Client: The target is a methylmalonyl-CoA mutase domain-containing protein from Actinomycetes: MSEFPDLAEKLPSRRAATRPSPRGKLPRVRPAAAFEALRDRSDAHAEHTGARPAVFLATLGSPAAYTARAGFATNLCQAGGLATPTGGGSTAEIAEAFRNADTTIACLCSSDKVYLNRAAAAVTALFEAGATRVLLAGPPEVIDVPGISWHVYAGCDAIEVLTSILDELDGTS

The starting design is a 68-residue minibinder: SRELRFFRIFMADLAARQKAPLTFKGGVMHPDPDDDDLYHVLVVYLDKNGKEQRAPAKFRADGTLLPQ

Here is the predicted structure of the unmutated complex.
């Protein structure tokens, strides 16, 4: 049995498919349509402002520590039509890269172990550099860092997170 | 503690500038890696409208709140 070519542009949703409508003729809302609407919204933002809406990915520690979560955050943002300028290294290097990323939203990407050592300083430095929101890639019950606005992880409400990001970027004028 | 003192000083400064009582929700403090007399602070608070806000500040070790 051969597989179909992968023609889909959409990424896997972290939220279950929209609840089926067992009561007769109510329309079903597909997750793909919600992501398409978010991408259309991101395109409109880019047209209006001259820049694609973006989330800066702050990669902490070595590639072994951050690659999985940076990849997840990249895929989530791409599903919503968001760019992901990326920077790592020291806290000072991250803050400098963030200042050049033309966005007010950052997302920390690393392992939980690296977060315990680095996240609080990184969050603080990102706010000093002009962030209005800082996200963390990882489940919320493991890392309790003041200043994190939202968590992005397998099982989060991806549509709600992407909507909140676009609401923040639209509201910063 | 030094941390709680810095949070209180900064929250009082924010409340004075906003001319409103603010609700502290949490914060962090870190020494500067290159300057032993410098501390970085972030506070999370509710503003007068109940919206969650974040603000950074810098302090000297003696508790002086530095201008932004």
């Amino acid at each position: 049995m051969s597989e179909f070519p992968d023609l889909a542009e959409k990424l896997p949703s972290r939220r279950a498919a929209t609840r089926p409508s067992p009561r007769g003729k109510l329309p079903r809302v597909r997750p793909a349509a919600a992501f398409e609407a978010l991408r259309d919204r991101s395109d409109a933002h880019a047209e209006h402002t001259g820049a694609r809406p973006a989330v800066f990915l702050a990669t902490l520690g070595s590639p072994a520590a951050y690659t999985a979560r940076a990849g997840f955050a990249t895929n989530l943002c791409q599903a919503g039509g968001l760019a992901t300028p990326t920077g790592g290294g020291s806290t000072a290097e991250i803050a400098e890269a963030f200042r050049n990323a033309d966005t007010t939203i950052a997302c920390l990407c690393s392992s939980d172990k690296v977060y315990l050592n680095r996240a609080a300083a990184a969050v603080t430095a990102l706010f000093e550099a002009g962030a209005t929101r800082v996200l963390l890639a990882g489940p919320p019950e493991v890392i309790d860092v003041p200043g994190i606005s939202w968590h992005v992880y397998a099982g989060c409400d991806a549509i709600e997170v992407l909507t909140s990001i676009l609401d923040e970027l639209d509201g910063t004028s | 503690s030094r941390e709680l003192r810095f949070f209180r000083i900064f929250m009082a400064d924010l409340a004075a500038r906003q001319k409103a009582p603010l609700t502290f929700k949490g914060g962090v403090m870190h020494p500067d890696p290159d300057d032993d007399d410098l501390y970085h602070v972030l506070v999370v608070y509710l503003d007068k409208n109940g919206k969650e806000q974040r603000a950074p500040a810098k302090f000297r070790a003696d508790g002086t709140l530095l201008p932004q």

What does the site look like?

Consultant: The target offers a helical stretch bearing Ala120, Ala121, Thr124, Phe127 and Glu128, a loop from Pro146 to Ser149, and Arg133 on a strand. The binder covers it with three strands. The first carries Val28 and His30, the second His40, Leu42 and Val44, and the third Arg54 and Pro56. All structures and outcomes here are predictions, with no affinity measurements behind them.

Client: Each step mutates the parent, the best design so far. What does M29A do?

Consultant: It comes out ahead in the prediction and is kept. Neither methionine nor alanine at this first-strand position makes steady contact with the target, so the contacts don't explain the gain.

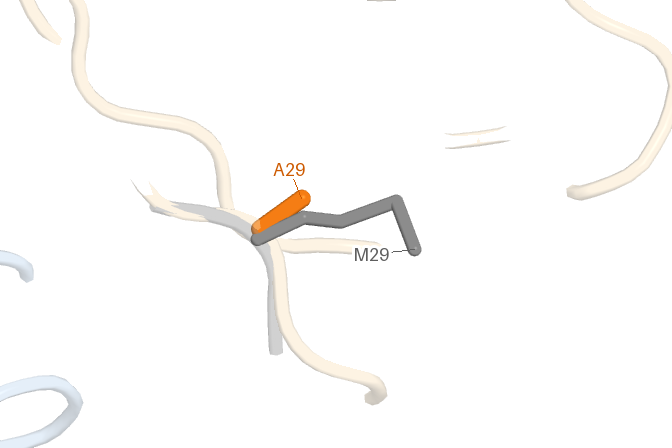
M29A, with the old side chain gray and the new one orange; target residues, otherwise blue, are too distant to appear. Throughout, dashed lines are the polar contacts of just the one model drawn; the discussion ignores those that don't recur across predictions.

Client: What about R54Y, on the third strand?

Consultant: Predicted affinity falls, so the parent stays. Arg54 lies against the target's Phe127, Gly147 and Ser149 and hydrogen-bonds to the backbone of Gly147 and Ile148, despite the nearby positive charge of Arg133. Tyrosine touches Phe127, Arg133 and Gly147 and bonds to Ser149 instead. Elsewhere, the binder's Glu52 gains a backbone hydrogen bond with Arg133, while its Val28 leaves Ala120. The new bonds apparently don't replace arginine's hold on the loop backbone.

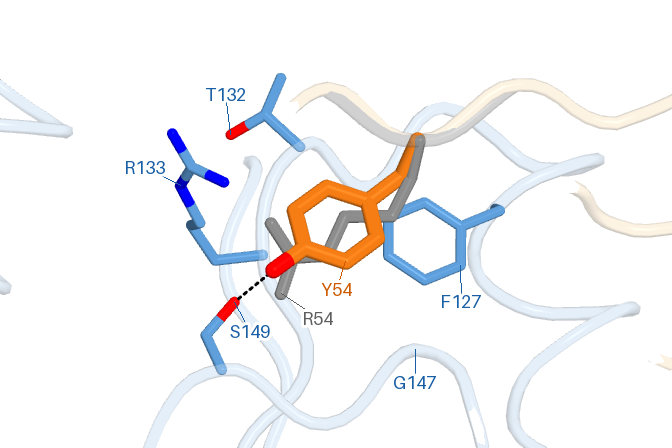
R54Y beside the target's Phe127, Arg133, Gly147 and Ser149.

Client: And G26N, on the first strand?

Consultant: Predicted affinity rises, and Asn26 joins Ala29 in the parent. Glycine only grazes the target's Pro146, whereas asparagine rests against it. Added surface against the proline ring may explain the gain, although the binder's Val28 loses contact with Ala120 and its Val44 with Pro146.

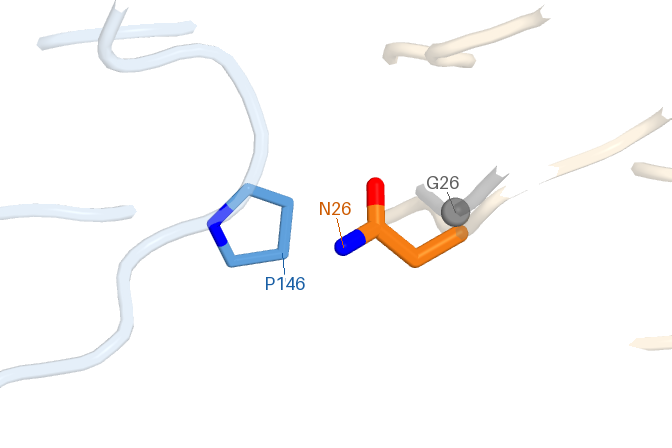
G26N next to the target's Pro146.

Client: What happens with N26S at that same position?

Consultant: The prediction is about level, and Asn26 stays. Serine also sits against the target's Pro146, which suggests that a small polar side chain is enough and the amide itself isn't essential.

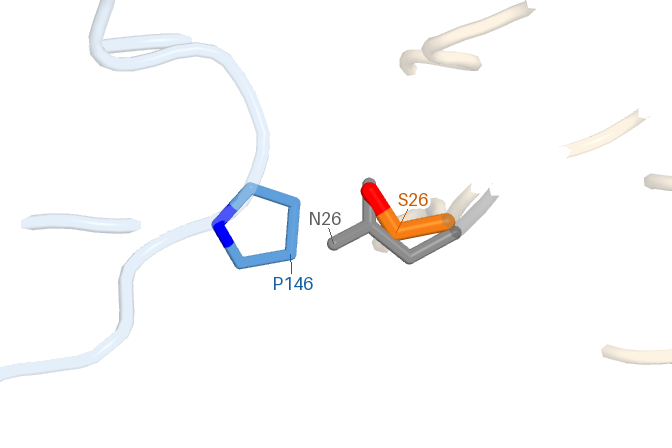
N26S with Pro146 of the target.

Client: How does G27V fare, one residue along?

Consultant: It comes out far behind in the prediction. Gly27 brushes the target's Pro146, and valine has no lasting target contact. So faint a contact hardly explains the drop; perhaps the strand needs glycine's backbone freedom or lacks room for a branched side chain.

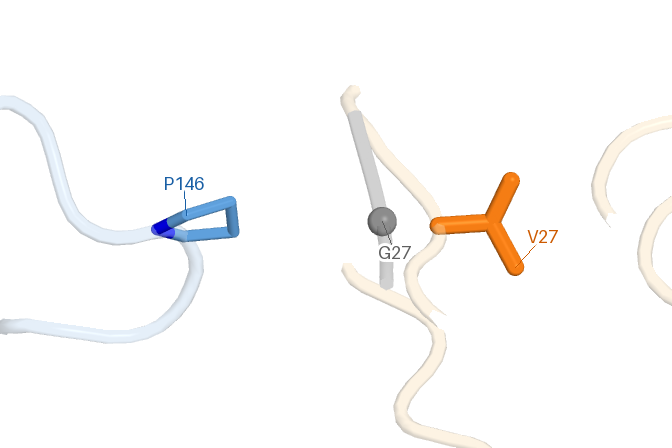
G27V near the target's Pro146.

Client: And A57S, on the third strand?

Consultant: Predicted affinity is essentially unchanged, so the parent keeps Ala57. Both residues only skim the target's Glu128, and the added hydroxyl seems to find no useful partner.

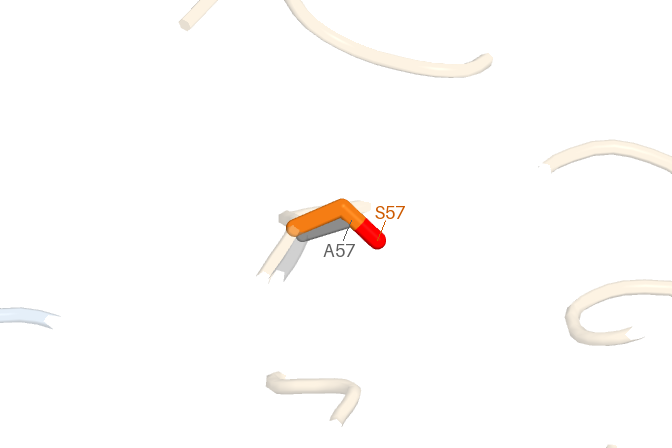
A57S, with no target residue near enough to show.

Client: What does L42V do on the second strand?

Consultant: Predicted affinity falls sharply, and leucine stays. Leu42 lies against the target's Thr124 and Phe127, and so does valine. New contacts even appear, from the binder's Val28, Lys51 and Glu52 to the target's Ala120, Ser173 and Arg133, respectively. The contacts alone therefore don't explain the loss. Valine is one carbon shorter and branches closer to the backbone, so it may fill this hydrophobic spot less snugly.

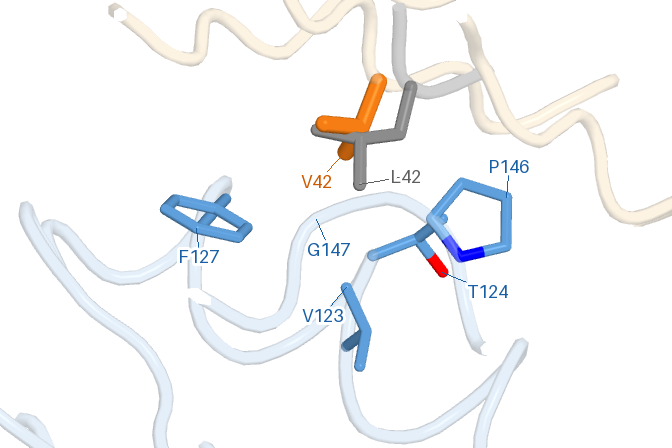
L42V among the target's Val123, Thr124, Phe127, Pro146 and Gly147.

Client: What about H30Y, back on the first strand?

Consultant: That comes out behind the parent in the prediction and is dropped. His30 touches the target's Ala121 and Thr124. Tyrosine keeps both and adds a hydrogen bond to the Ala121 backbone, while the binder's Val28 regains Ala120. The larger ring may fit awkwardly against the helix, at a cost the extra bond doesn't repay.

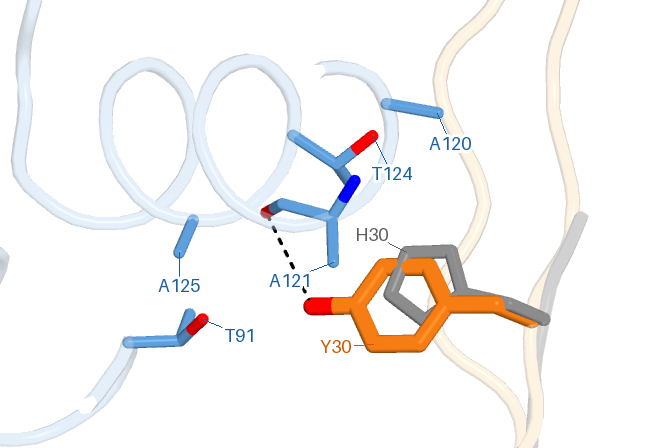
H30Y facing the target's Ala120, Ala121 and Thr124.

Client: How about N26F?

Consultant: It lands far behind in the prediction. Asn26 rests on the target's Pro146, but with phenylalanine the binder can't be placed reliably, leaving no new contacts to interpret. Since asparagine and serine are both tolerated, excess bulk beside the loop is a plausible cause.

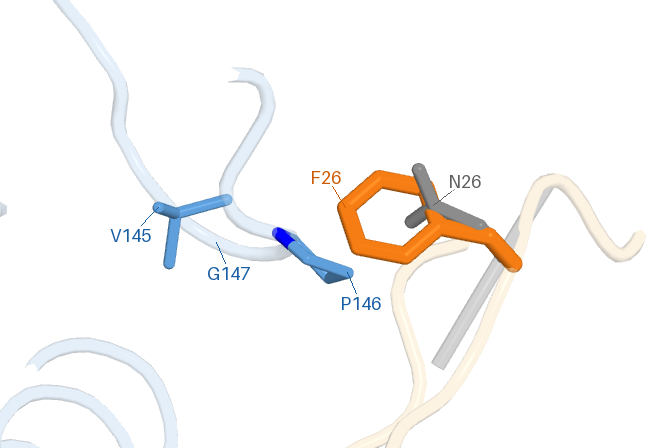
N26F laid onto the parent's pose, by the target's Val145, Pro146 and Gly147.

Client: And H30E?

Consultant: Predicted affinity falls steeply, so the parent is unchanged. Where histidine meets the target's Ala121 and Thr124, glutamate yields no trustworthy arrangement of the complex. A carboxylate is costly to withdraw from water, and these residues offer no positive charge in return, which may be the problem.

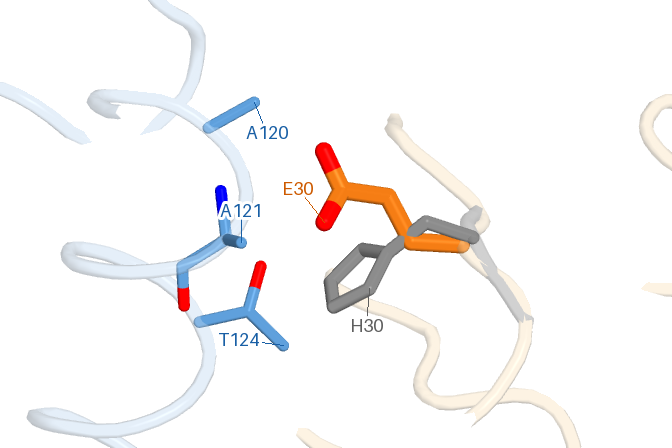
H30E overlaid on the parent's pose, with the target's Ala120, Ala121 and Thr124.

Client: What does R54H give?

Consultant: The variant comes out behind in the prediction, and arginine stays. Histidine lies against the target's Phe127, Arg133 and Gly147, but lacks arginine's Ser149 contact and its bonds to the Gly147 and Ile148 backbone. As with tyrosine, a ring seems to preserve packing without replacing those bonds.

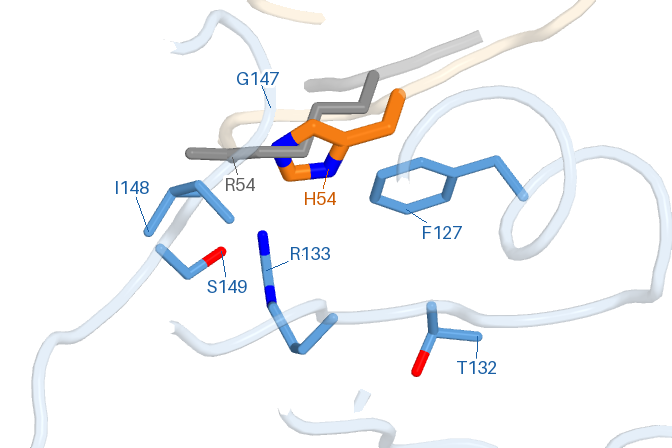
R54H with the target's Phe127, Arg133 and Gly147 to Ser149.

Client: What about E52K, on the same strand?

Consultant: There is a large fall in predicted affinity, so Glu52 stays. Glutamate makes only glancing contact with the target's Arg133, yet with lysine no dependable pose emerges. Charges act at a distance, so the swap probably turns attraction into repulsion.

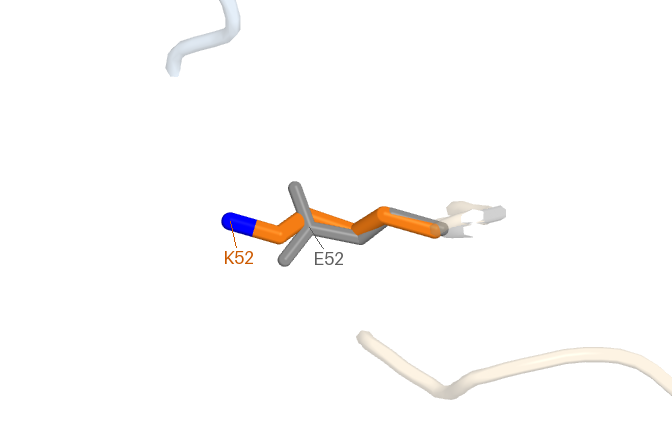
E52K placed on the parent's pose, with no target residue close enough to draw.

Client: And R54E?

Consultant: It comes out far behind in the prediction and is discarded. Glutamate keeps contact with the target's Phe127 and forms a salt bridge with Arg133, replacing the like-charge pairing. However, it loses arginine's loop contacts and cannot donate hydrogen bonds to backbone carbonyls. Holding the loop appears to matter more here than matching the charge of Arg133.

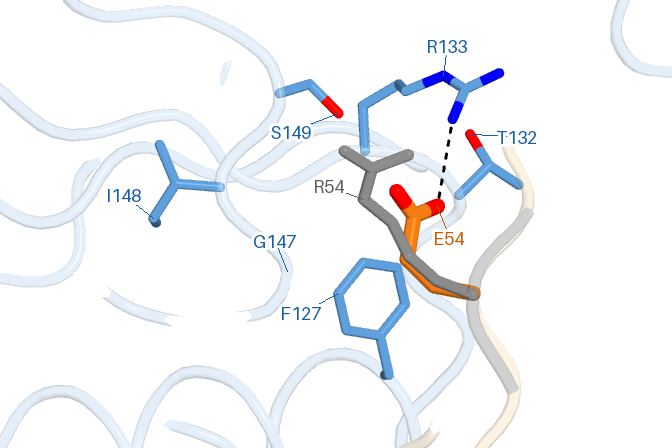
R54E alongside the target's Phe127, Arg133 and Gly147 to Ser149.

Client: How does H40Y do, on the second strand?

Consultant: Predicted affinity falls a long way, and His40 is retained. Histidine both leans on and hydrogen-bonds to the target's Glu128, while the tyrosine variant has no convincing placement. Tyrosine can donate a hydrogen bond too, but its longer reach may not suit this spacing.

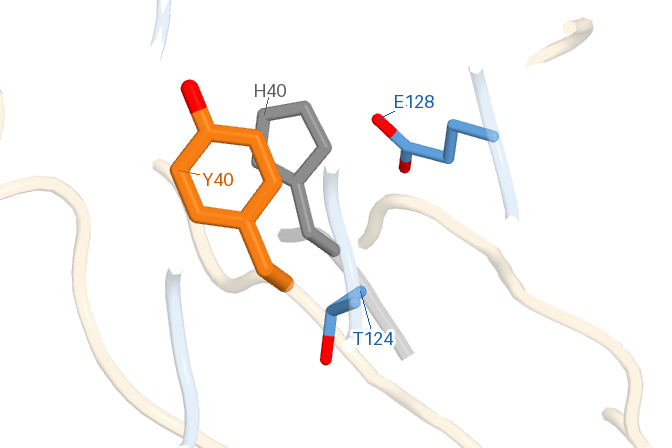
H40Y near the target's Thr124 and Glu128.

Client: What about H30T?

Consultant: It comes out ahead in the prediction and becomes the parent. Histidine touches the target's Ala121 and Thr124; threonine keeps only Ala121, and the binder's Val28 regains Ala120. That contact also returns with tyrosine, so it is unlikely to be the whole explanation. A compact, uncharged side chain probably suits this helix surface better than a ring or a carboxylate.

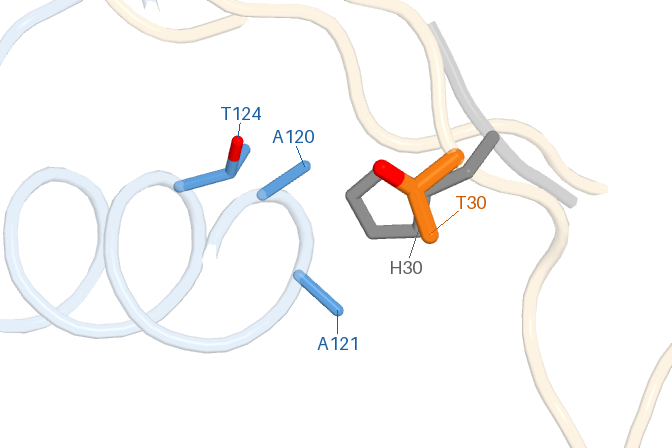
H30T opposite the target's Ala120, Ala121 and Thr124.

Client: Which design is best overall?

Consultant: M29A+G26N+H30T, which is far ahead of the start in the prediction and has a confidently modelled interface: SRELRFFRIFMADLAARQKAPLTFKNGVATPDPDDDDLYHVLVVYLDKNGKEQRAPAKFRADGTLLPQ

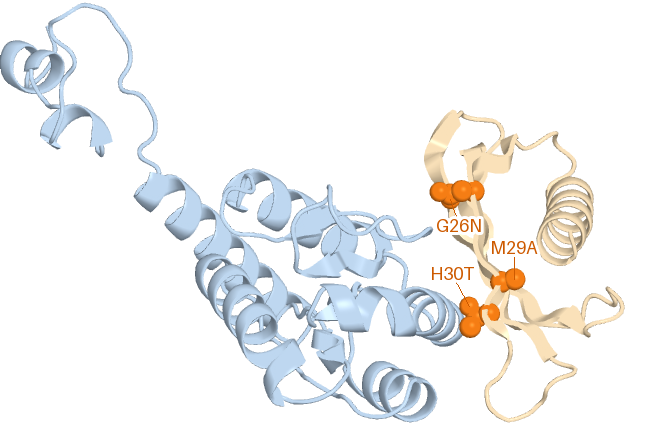
The whole final complex, with the target pale blue, the binder pale orange and the side chains changed from the start as orange spheres.

Client: So what does this target want from a binder?

Consultant: The predictions favor a hydrophobic center, with the binder's Leu42 against the target's Thr124 and Phe127. They also favor two polar anchors on the binder: His40 bonding to the target's Glu128, and Arg54 to its Gly147 backbone. The binder's Val28, Val44 and Pro56 add nonpolar packing on the helix and loop, though no step tests them.

Around that center, they favor small side chains on the binder: asparagine or serine at 26 against the target's Pro146, threonine at 30 against Ala121, glycine at 27 and, for unclear reasons, alanine at 29. They disfavor aromatic bulk at 26, valine at 27 or 42, tyrosine at 30 or 40, glutamate at 30, lysine in place of Glu52, and trading away Arg54's backbone bonds, even for a salt bridge.